The target is the Obg domain of the GTPase Obg from Desulfotalea psychrophila.

Target sequence: MAFVDEAKFFVKAGDGGNGCVSFRREKFVPKGGPNGGDGGKGGDVIMVASSKVQSLIDFRYRSHFKAERGVHGQGRDMHGRGGKDCYMDIPVGSVVKDSETGRVLADLSEEGEEFVVAQGGSGGMGNPHFSSGSNRTPRVATKGKLGEEKWLLIELKLM

Starting minibinder sequence: MKIFVVLYNEDGEKQEAEVWLPDGLTEDEIIDIIYEVAKVILKEDDLEWVKENFAIERDGNTYTVFKR

The predicted pose of the binder on its target:
Amino acid sequence: MAFVDEAKFFVKAGDGGNGCVSFRREKFVPKGGPNGGDGGKGGDVIMVASSKVQSLIDFRYRSHFKAERGVHGQGRDMHGRGGKDCYMDIPVGSVVKDSETGRVLADLSEEGEEFVVAQGGSGGMGNPHFSSGSNRTPRVATKGKLGEEKWLLIELKLM
Amino acid sequence: MKIFVVLYNEDGEKQEAEVWLPDGLTEDEIIDIIYEVAKVILKEDDLEWVKENFAIERDGNTYTVFKR
Repeated sequence: MAFVDEAKFFVKAGDGGNGCVSFRREKFVPKGGPNGGDGGKGGDVIMVASSKVQSLIDFRYRSHFKAERGVHGQGRDMHGRGGKDCYMDIPVGSVVKDSETGRVLADLSEEGEEFVVAQGGSGGMGNPHFSSGSNRTPRVATKGKLGEEKWLLIELKLM
Repeated sequence: MKIFVVLYNEDGEKQEAEVWLPDGLTEDEIIDIIYEVAKVILKEDDLEWVKENFAIERDGNTYTVFKR
């Protein structure tokens, strides 16, 4: 059986937001306790099989799909909002492959079937996570993790 | 003094942290702080286990933490 249409495309899931280093400010107390918020998770890139999509033509003219970054944490325990996911409607019967390895990642054969093709990065930890008996004012935060990025090949079976 | 901690967990996943230290710490004191940071990132309860199973390499102001 011959494939009629195929397209190469790039996906980038959102990076996680960074954790924050912040401290409470109180009169006559030079070092208040930690209150930095966590970063939000980056958005995923999710493929959805849809019978309303009949062709891969859009991928020939638009080949980059990116999910939203998670928001950085802020002071006063303000955790960052997660990034919005990027949904890609593709035809039912699409086969998704890793462009570098040729490995089949998904075969989306049913209407509404979803596949997370790139995962968003986790948010970073704010400084309260690093409090201890020996360090009640930690000046530490982690960065958000990078979201996944991949070059992919979609092949559509029209027969 | 600001240092960068780059941690690779047992699955090879990378996590990065920024740490602001007071001036005048000895290298041993800095290493102890980095193990405390690593314990939290790894979500481990046992600091001695972390020290036994993870090594630290320094390059300038960057400390890399990785499984032995």

All structures and binding outcomes described here come from computation, and none has been measured.

## Variant 1: positions 18 and 41

The binder receives histidine in place of Glu18 and lysine in place of Ile41. Glu18, on its second strand, pairs backbones with target Ala141 and lies against Lys143, while Ile41, on its first helix, meets target Met125, Phe130 and Thr142. The variant ranks far lower than the starting design, and no reliable binding arrangement emerges. Burying a charge beside methionine and phenylalanine is plausibly costly, but either mutation could be responsible.

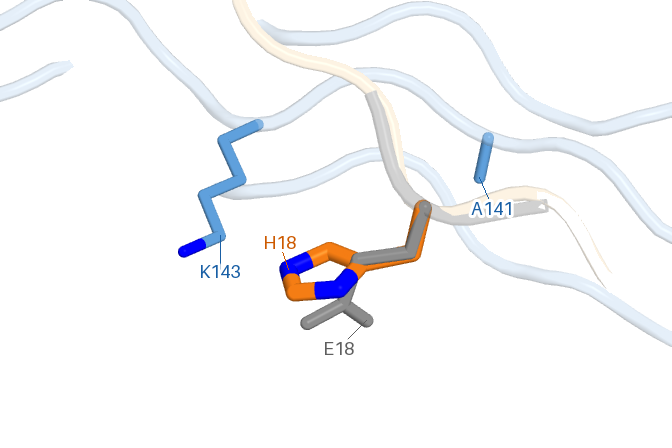
Histidine in place of Glu18, overlaid on the earlier design's pose near Ala141 and Lys143, with the old side chain gray, the new one orange and target residues blue. The close-ups each come from a single predicted structure, whose polar contacts are dashed; a bond that most other predictions lack is treated as absent in the text.

## Variant 2: position 17

Glutamate is introduced in place of Ala17, a binder strand residue resting on target Thr142. Predicted affinity falls sharply. Glu17 forms a salt bridge with target Lys145, but the binder shifts: its Glu18 replaces Glu16 as the backbone partner of target Lys143, its Trp20 pairs with Ala141, and its Glu13 loses a salt bridge to Lys145. The strand appears to slip out of register, perhaps because the original position leaves no room for a long, charged side chain.

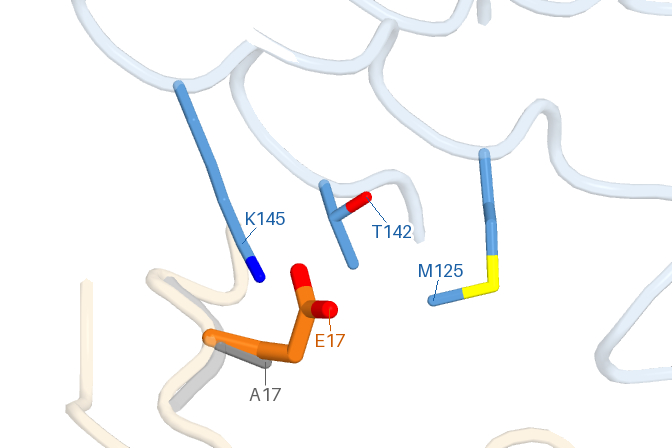
Glutamate in place of Ala17, with the old binder overlaid on the new pose, near target Met125, Thr142 and Lys145.

## Variant 3: position 16

This variant has isoleucine in place of Glu16, a strand residue that engages target Lys143 through backbone hydrogen bonding, packing and a salt bridge. Predicted affinity increases, and the variant becomes the current lead. Ile16 keeps the backbone pairing and the packing, so the salt bridge seems dispensable. Isoleucine branches at its beta carbon, which favors an extended strand, and its compact nonpolar surface probably suits the hydrocarbon stem of the lysine.

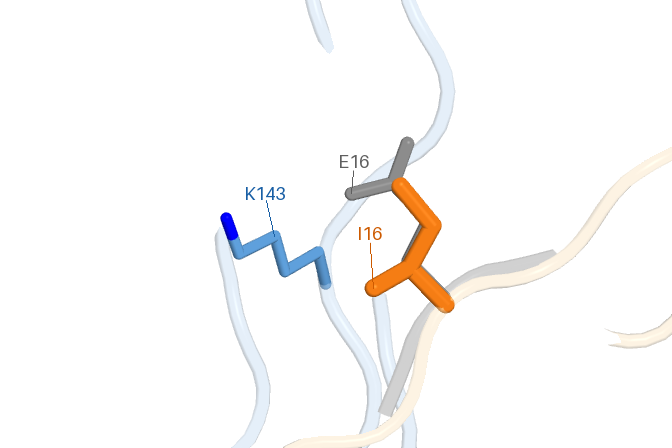
Isoleucine in place of Glu16, beside target Lys143.

## Variant 4: position 26

The next mutation puts serine in place of Thr26, a binder loop residue with no persistent target contact. The rank is essentially unchanged, and the current lead stands. Ser26 also stays clear of the target, as might be expected of a conservative exchange outside the interface.

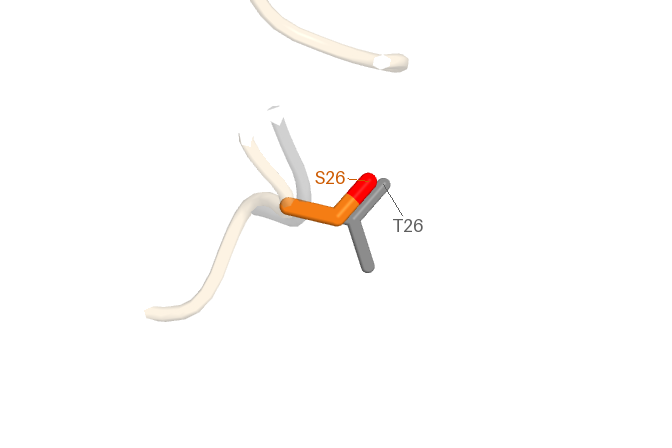
Serine in place of Thr26, with no target residue near enough to draw.

## Variant 5: positions 13 and 18

Aspartate in place of Glu13 is combined with isoleucine in place of Glu18. In the current lead, Glu13 has no lasting target contact, whereas Glu18 pairs with target Ala141 and packs against Lys143. The modelled interaction gets stronger, and both mutations pass into the new lead. Asp13 only grazes target Lys145, while Ile18 retains the contacts of the glutamate. A second branched, nonpolar residue beside Lys143 may repeat the benefit seen at position 16, although the two mutations are not separated.

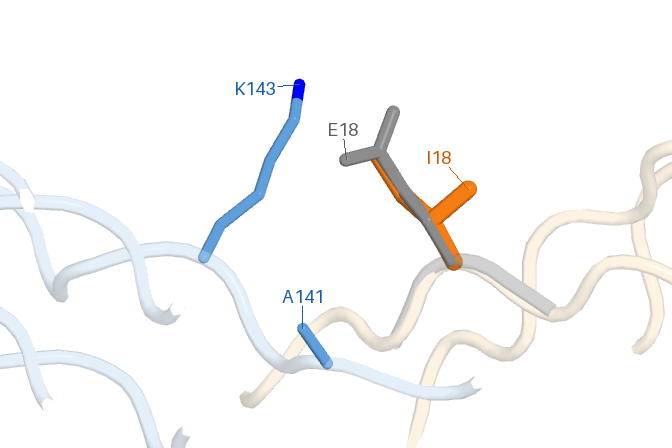
Isoleucine in place of Glu18, beside target Ala141 and Lys143.

## Variant 6: position 14

Leucine is tested in place of Lys14, a binder strand residue that just brushes target Lys145. The variant is inferior by the score. Leu14 has no stable target contact, and elsewhere binder Gln15 loses its hold on target Thr142 while binder Ile41 parts from Met125. The effect may therefore be indirect, arising from a small change in how the binder is seated.

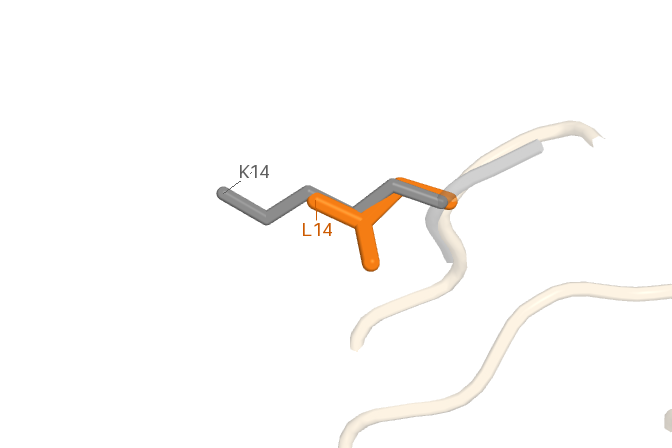
Leucine in place of Lys14, with no target residue within drawing range.

## Variant 7: positions 17 and 21

Here the strand carries leucine in place of Ala17 and valine in place of Leu21. Ala17 lightly touches target Val140, Ala141 and Thr142, and Leu21 makes no consistent contact. Predicted affinity decreases steeply, and the complex cannot be modelled with confidence. Crowding at position 17 would agree with the glutamate result, though a contribution from Val21 cannot be excluded.

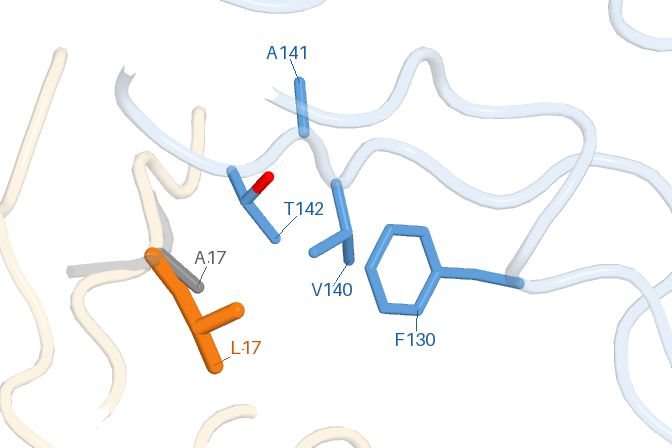
Leucine in place of Ala17, near target Phe130, Val140, Ala141 and Thr142.

## Variant 8: position 40

On the binder helix, methionine is placed instead of Val40, which sits against target His129 and Phe130. This variant ranks lower than the current lead. Met40 still meets Phe130 but no longer His129. Nonpolar character alone seems insufficient, and the short, branched valine probably fits the two rings better than a long, flexible chain.

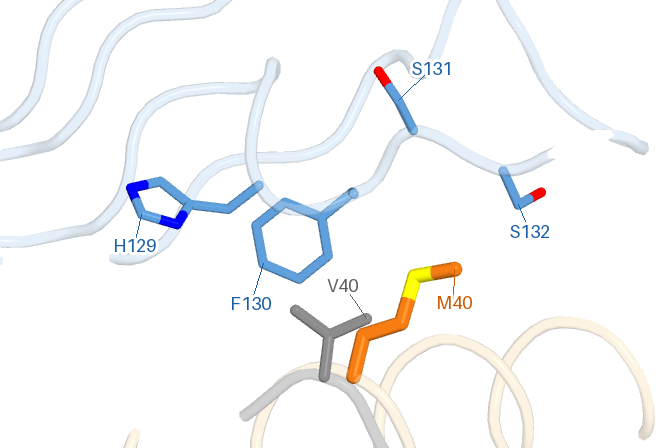
Methionine in place of Val40, near target His129, Phe130, Ser131 and Ser132.

## Variant 9: positions 17 and 18

Histidine in place of Ala17 accompanies phenylalanine in place of Ile18. The alanine skims target residues 140 to 142, and the isoleucine pairs with Ala141 and leans on Lys143. By the score the variant is greatly inferior, with no dependable placement on the target. Adjacent rings may be too bulky for this closely paired stretch of strand, but their separate effects are unknown.

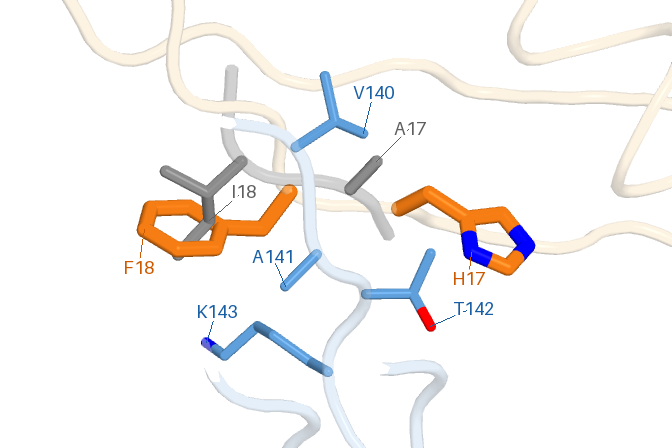
Phenylalanine in place of Ile18 and histidine in place of Ala17, near target Val140, Ala141, Thr142 and Lys143.

## Variant 10: position 40

Glutamate is tried in place of Val40, the binder's helical contact with target His129 and Phe130. The modelled interaction gets weaker. Like methionine, Glu40 keeps Phe130 and loses His129. Since a neutral and a charged replacement behave alike, the loss of valine's compact shape is a likelier explanation than charge alone.

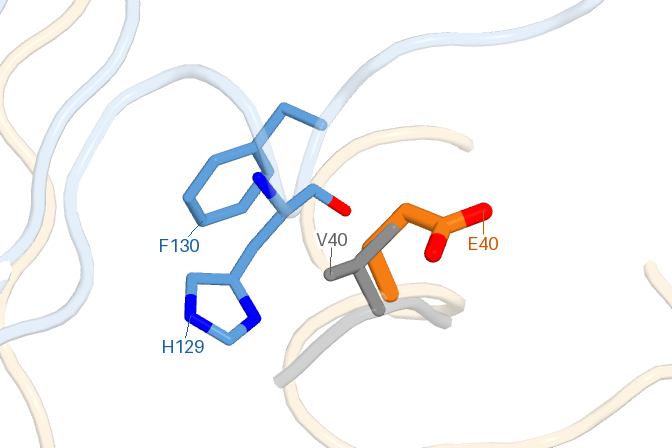
Glutamate in place of Val40, beside target His129 and Phe130.

## Variant 11: positions 16 and 40

The binder takes histidine in place of Ile16, the partner of target Lys143, and glutamine in place of Val40, which lies on target His129 and Phe130. A large fall in predicted affinity follows. His16 preserves the Lys143 contacts, but Gln40 gives up His129. Binder Gln15 also loses its hydrogen bond to target Thr142, against which binder Ala17 now packs. Gln40 repeats the pattern of the other long side chains at its position, and His16 may add a penalty of its own.

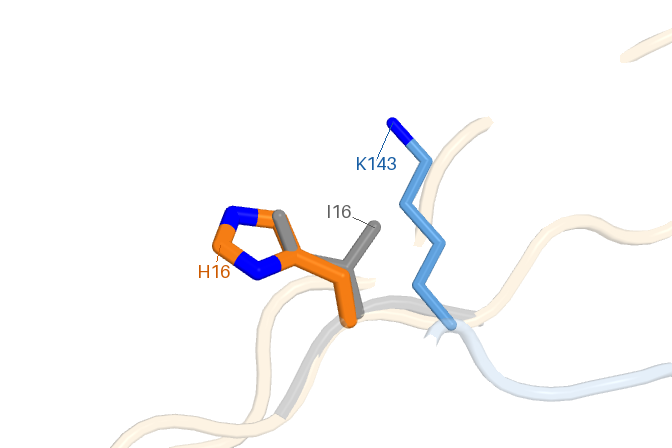
Histidine in place of Ile16, beside target Lys143.

## Variant 12: positions 15 and 37

Serine in place of Gln15 is paired with tryptophan in place of Val37. On the strand, Gln15 packs against target Thr142 and hydrogen-bonds to it and to the Lys143 backbone; on the helix, Val37 contacts target Phe130 and Val140. Predicted affinity decreases. Ser15 trades the glutamine's contacts for a hydrogen bond to target Lys145, and Trp37 keeps the valine's partners. Lost packing on Thr142, the bulk of tryptophan, or both could account for the decline.

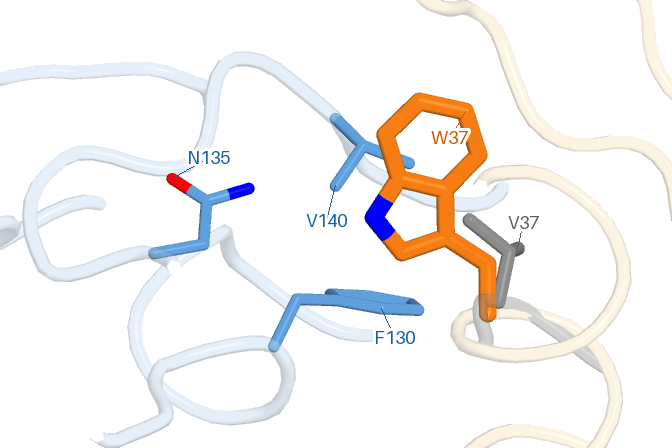
Tryptophan in place of Val37, near target Phe130, Asn135 and Val140.

## Variant 13: positions 15 and 17

This variant combines arginine in place of Gln15, which engages target Thr142 and Lys143, with leucine in place of Ala17, which is in light contact with target residues 140 to 142. It ranks much lower, and its position on the target is uncertain. Both variants containing Leu17 behave this way, strengthening the suspicion of crowding. Arg15 may also be repelled by the target's nearby lysines.

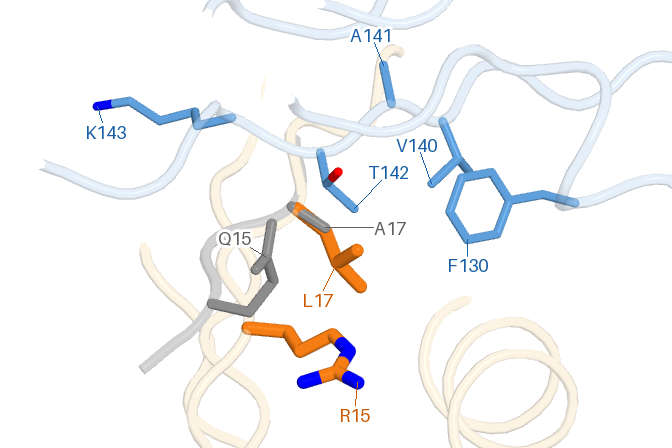
Arginine in place of Gln15 and leucine in place of Ala17, near target Phe130, Val140, Ala141, Thr142 and Lys143.

## Variant 14: position 15

Aspartate alone is introduced in place of Gln15, the binder's link to target Thr142 and the Lys143 backbone. Predicted affinity stays about level, so the current lead is retained. Asp15 drops those contacts and forms a salt bridge with target Lys145. The new charge pair apparently compensates for what is lost without exceeding it.

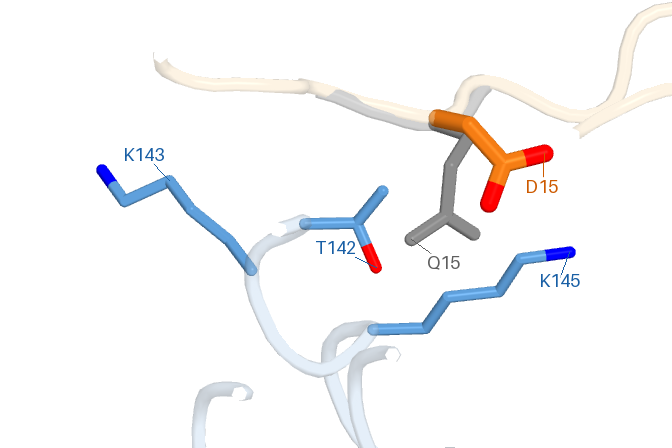
Aspartate in place of Gln15, near target Thr142, Lys143 and Lys145.

## Variant 15: position 16

The strand now has tyrosine in place of Ile16, which pairs with and packs against target Lys143. The modelled interaction becomes far weaker. Tyr16 maintains both kinds of contact, and binder Ala17 gains packing on target Thr142, so the contacts do not explain the drop. Together with the histidine variant, it suggests that rings suit this position poorly.

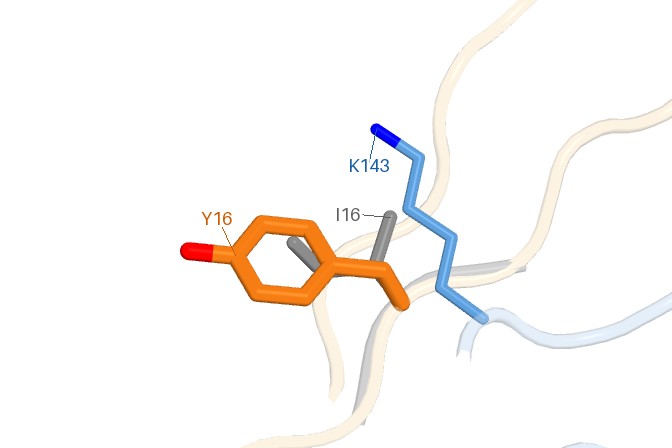
Tyrosine in place of Ile16, beside target Lys143.

## Variant 16: position 14

Alanine is examined in place of Lys14, whose contact with target Lys145 is marginal. Predicted affinity falls. Ala14 touches Lys145 just as faintly, leaving no evident cause at the interface. Because leucine also ranks lower, the lysine may support the binder's own structure or charge balance.

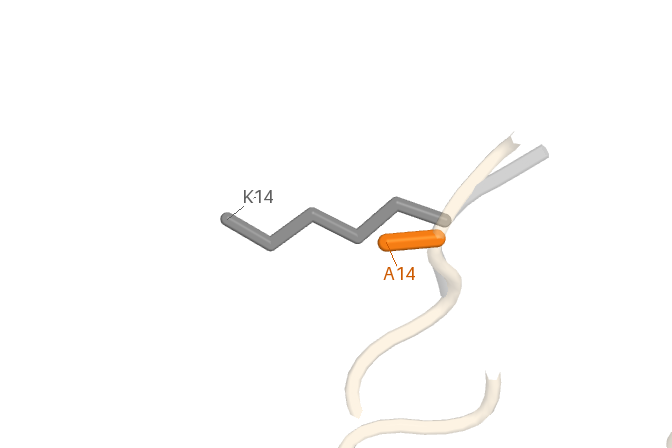
Alanine in place of Lys14, with no target residue close enough to show.

## Variant 17: position 18

A single mutation puts lysine in place of Ile18, the binder residue that pairs with target Ala141 and rests on Lys143. The variant is far inferior by the score, and no convincing complex is obtained. A positive charge beside Lys143 is probably repulsive, which would explain why glutamate and isoleucine are both accommodated here while lysine is not.

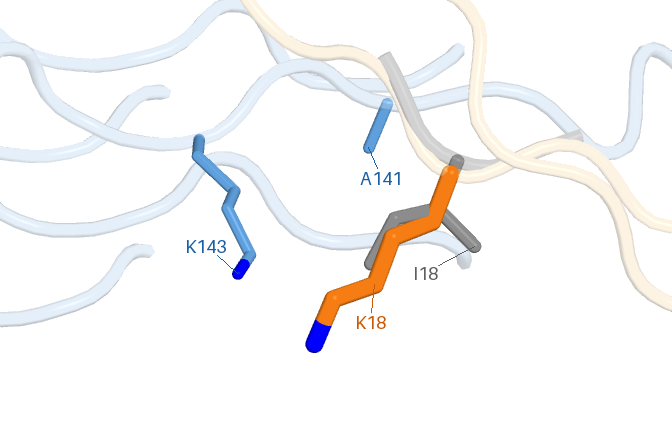
Lysine in place of Ile18, overlaid on the earlier design's pose near target Ala141 and Lys143.

## Variant 18: position 37

The helix receives isoleucine in place of Val37, which nestles against target Phe130 and Val140. The variant ranks about equally with the current lead and is not carried forward. Ile37 meets the same residues, suggesting that this nonpolar patch accepts one more carbon but gains little from it.

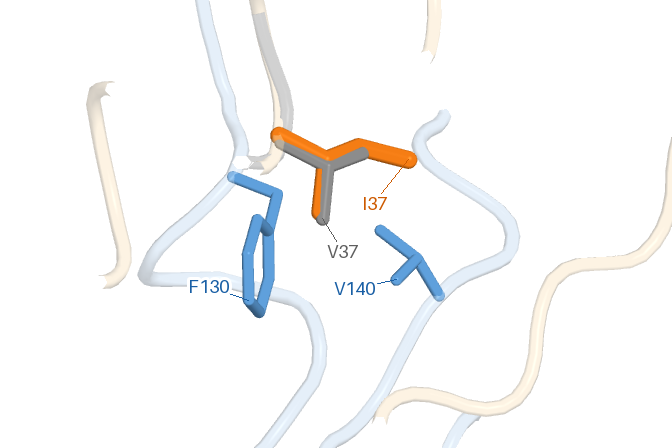
Isoleucine in place of Val37, beside target Phe130 and Val140.

## Variant 19: position 15

Threonine is introduced in place of Gln15, which packs on target Thr142 and hydrogen-bonds to it and to the Lys143 backbone. Predicted affinity rises, and this variant becomes the current lead. Thr15 gives up those hydrogen bonds but still packs on Thr142 and forms a hydrogen bond to target Lys145, which the backbone of binder Lys14 now also engages. Serine and aspartate reach Lys145 but lose Thr142. Threonine probably benefits from offering a hydroxyl and a methyl group together, in a branched shape suited to a strand.

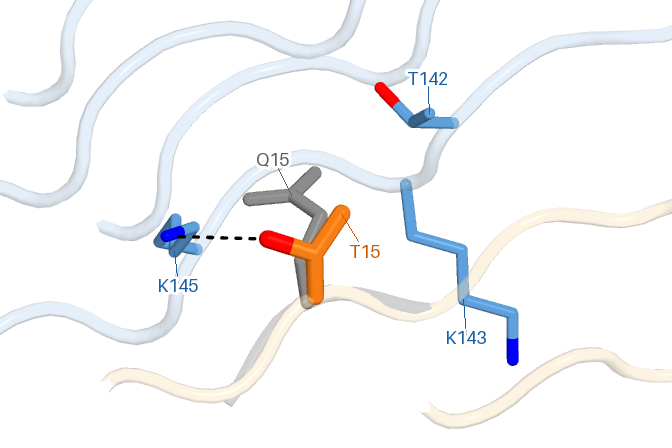
Threonine in place of Gln15, near target Thr142, Lys143 and Lys145.

## What the predictions favor

Variant 19 is the best design overall, ranking far higher than the start with a confidently predicted interface. It carries aspartate in place of Glu13, threonine in place of Gln15, and isoleucine in place of both Glu16 and Glu18.

Final sequence: MKIFVVLYNEDGDKTIAIVWLPDGLTEDEIIDIIYEVAKVILKEDDLEWVKENFAIERDGNTYTVFKR

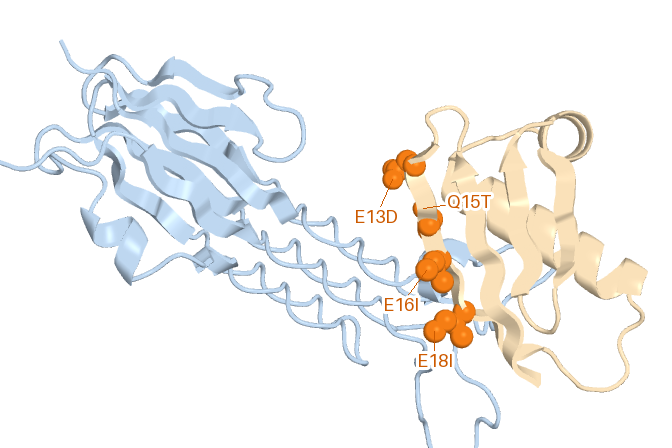
The whole final complex, with the target pale blue, the binder pale orange and side chains that differ from the start as orange spheres.

The predictions favor a binder strand laid along target residues 139 to 145, with binder positions 16, 18 and 20 pairing backbones with Lys143, Ala141 and Arg139. Isoleucine at 16 and 18 suits the flanks of Lys143, and threonine at 15 links Thr142 with Lys145, to which binder Asp13 forms a salt bridge in the final model. Position 17 appears to need a side chain as small as alanine, and lysine is best kept at 14. Binder Val19, against target Val140, and Trp20, against target Val21 and Arg139, complete the strand contacts, although neither is varied.

On the binder helix, the predictions favor compact, branched nonpolar residues around target Phe130: valine or isoleucine at 37, valine at 40, where it also reaches His129, and the original isoleucine at 41. They argue against rings at 16, larger residues at 17, lysine at 18 and long side chains at 40. Rings at 18, arginine at 15, tryptophan at 37 and lysine at 41 are also suspect, though each is seen only alongside another mutation.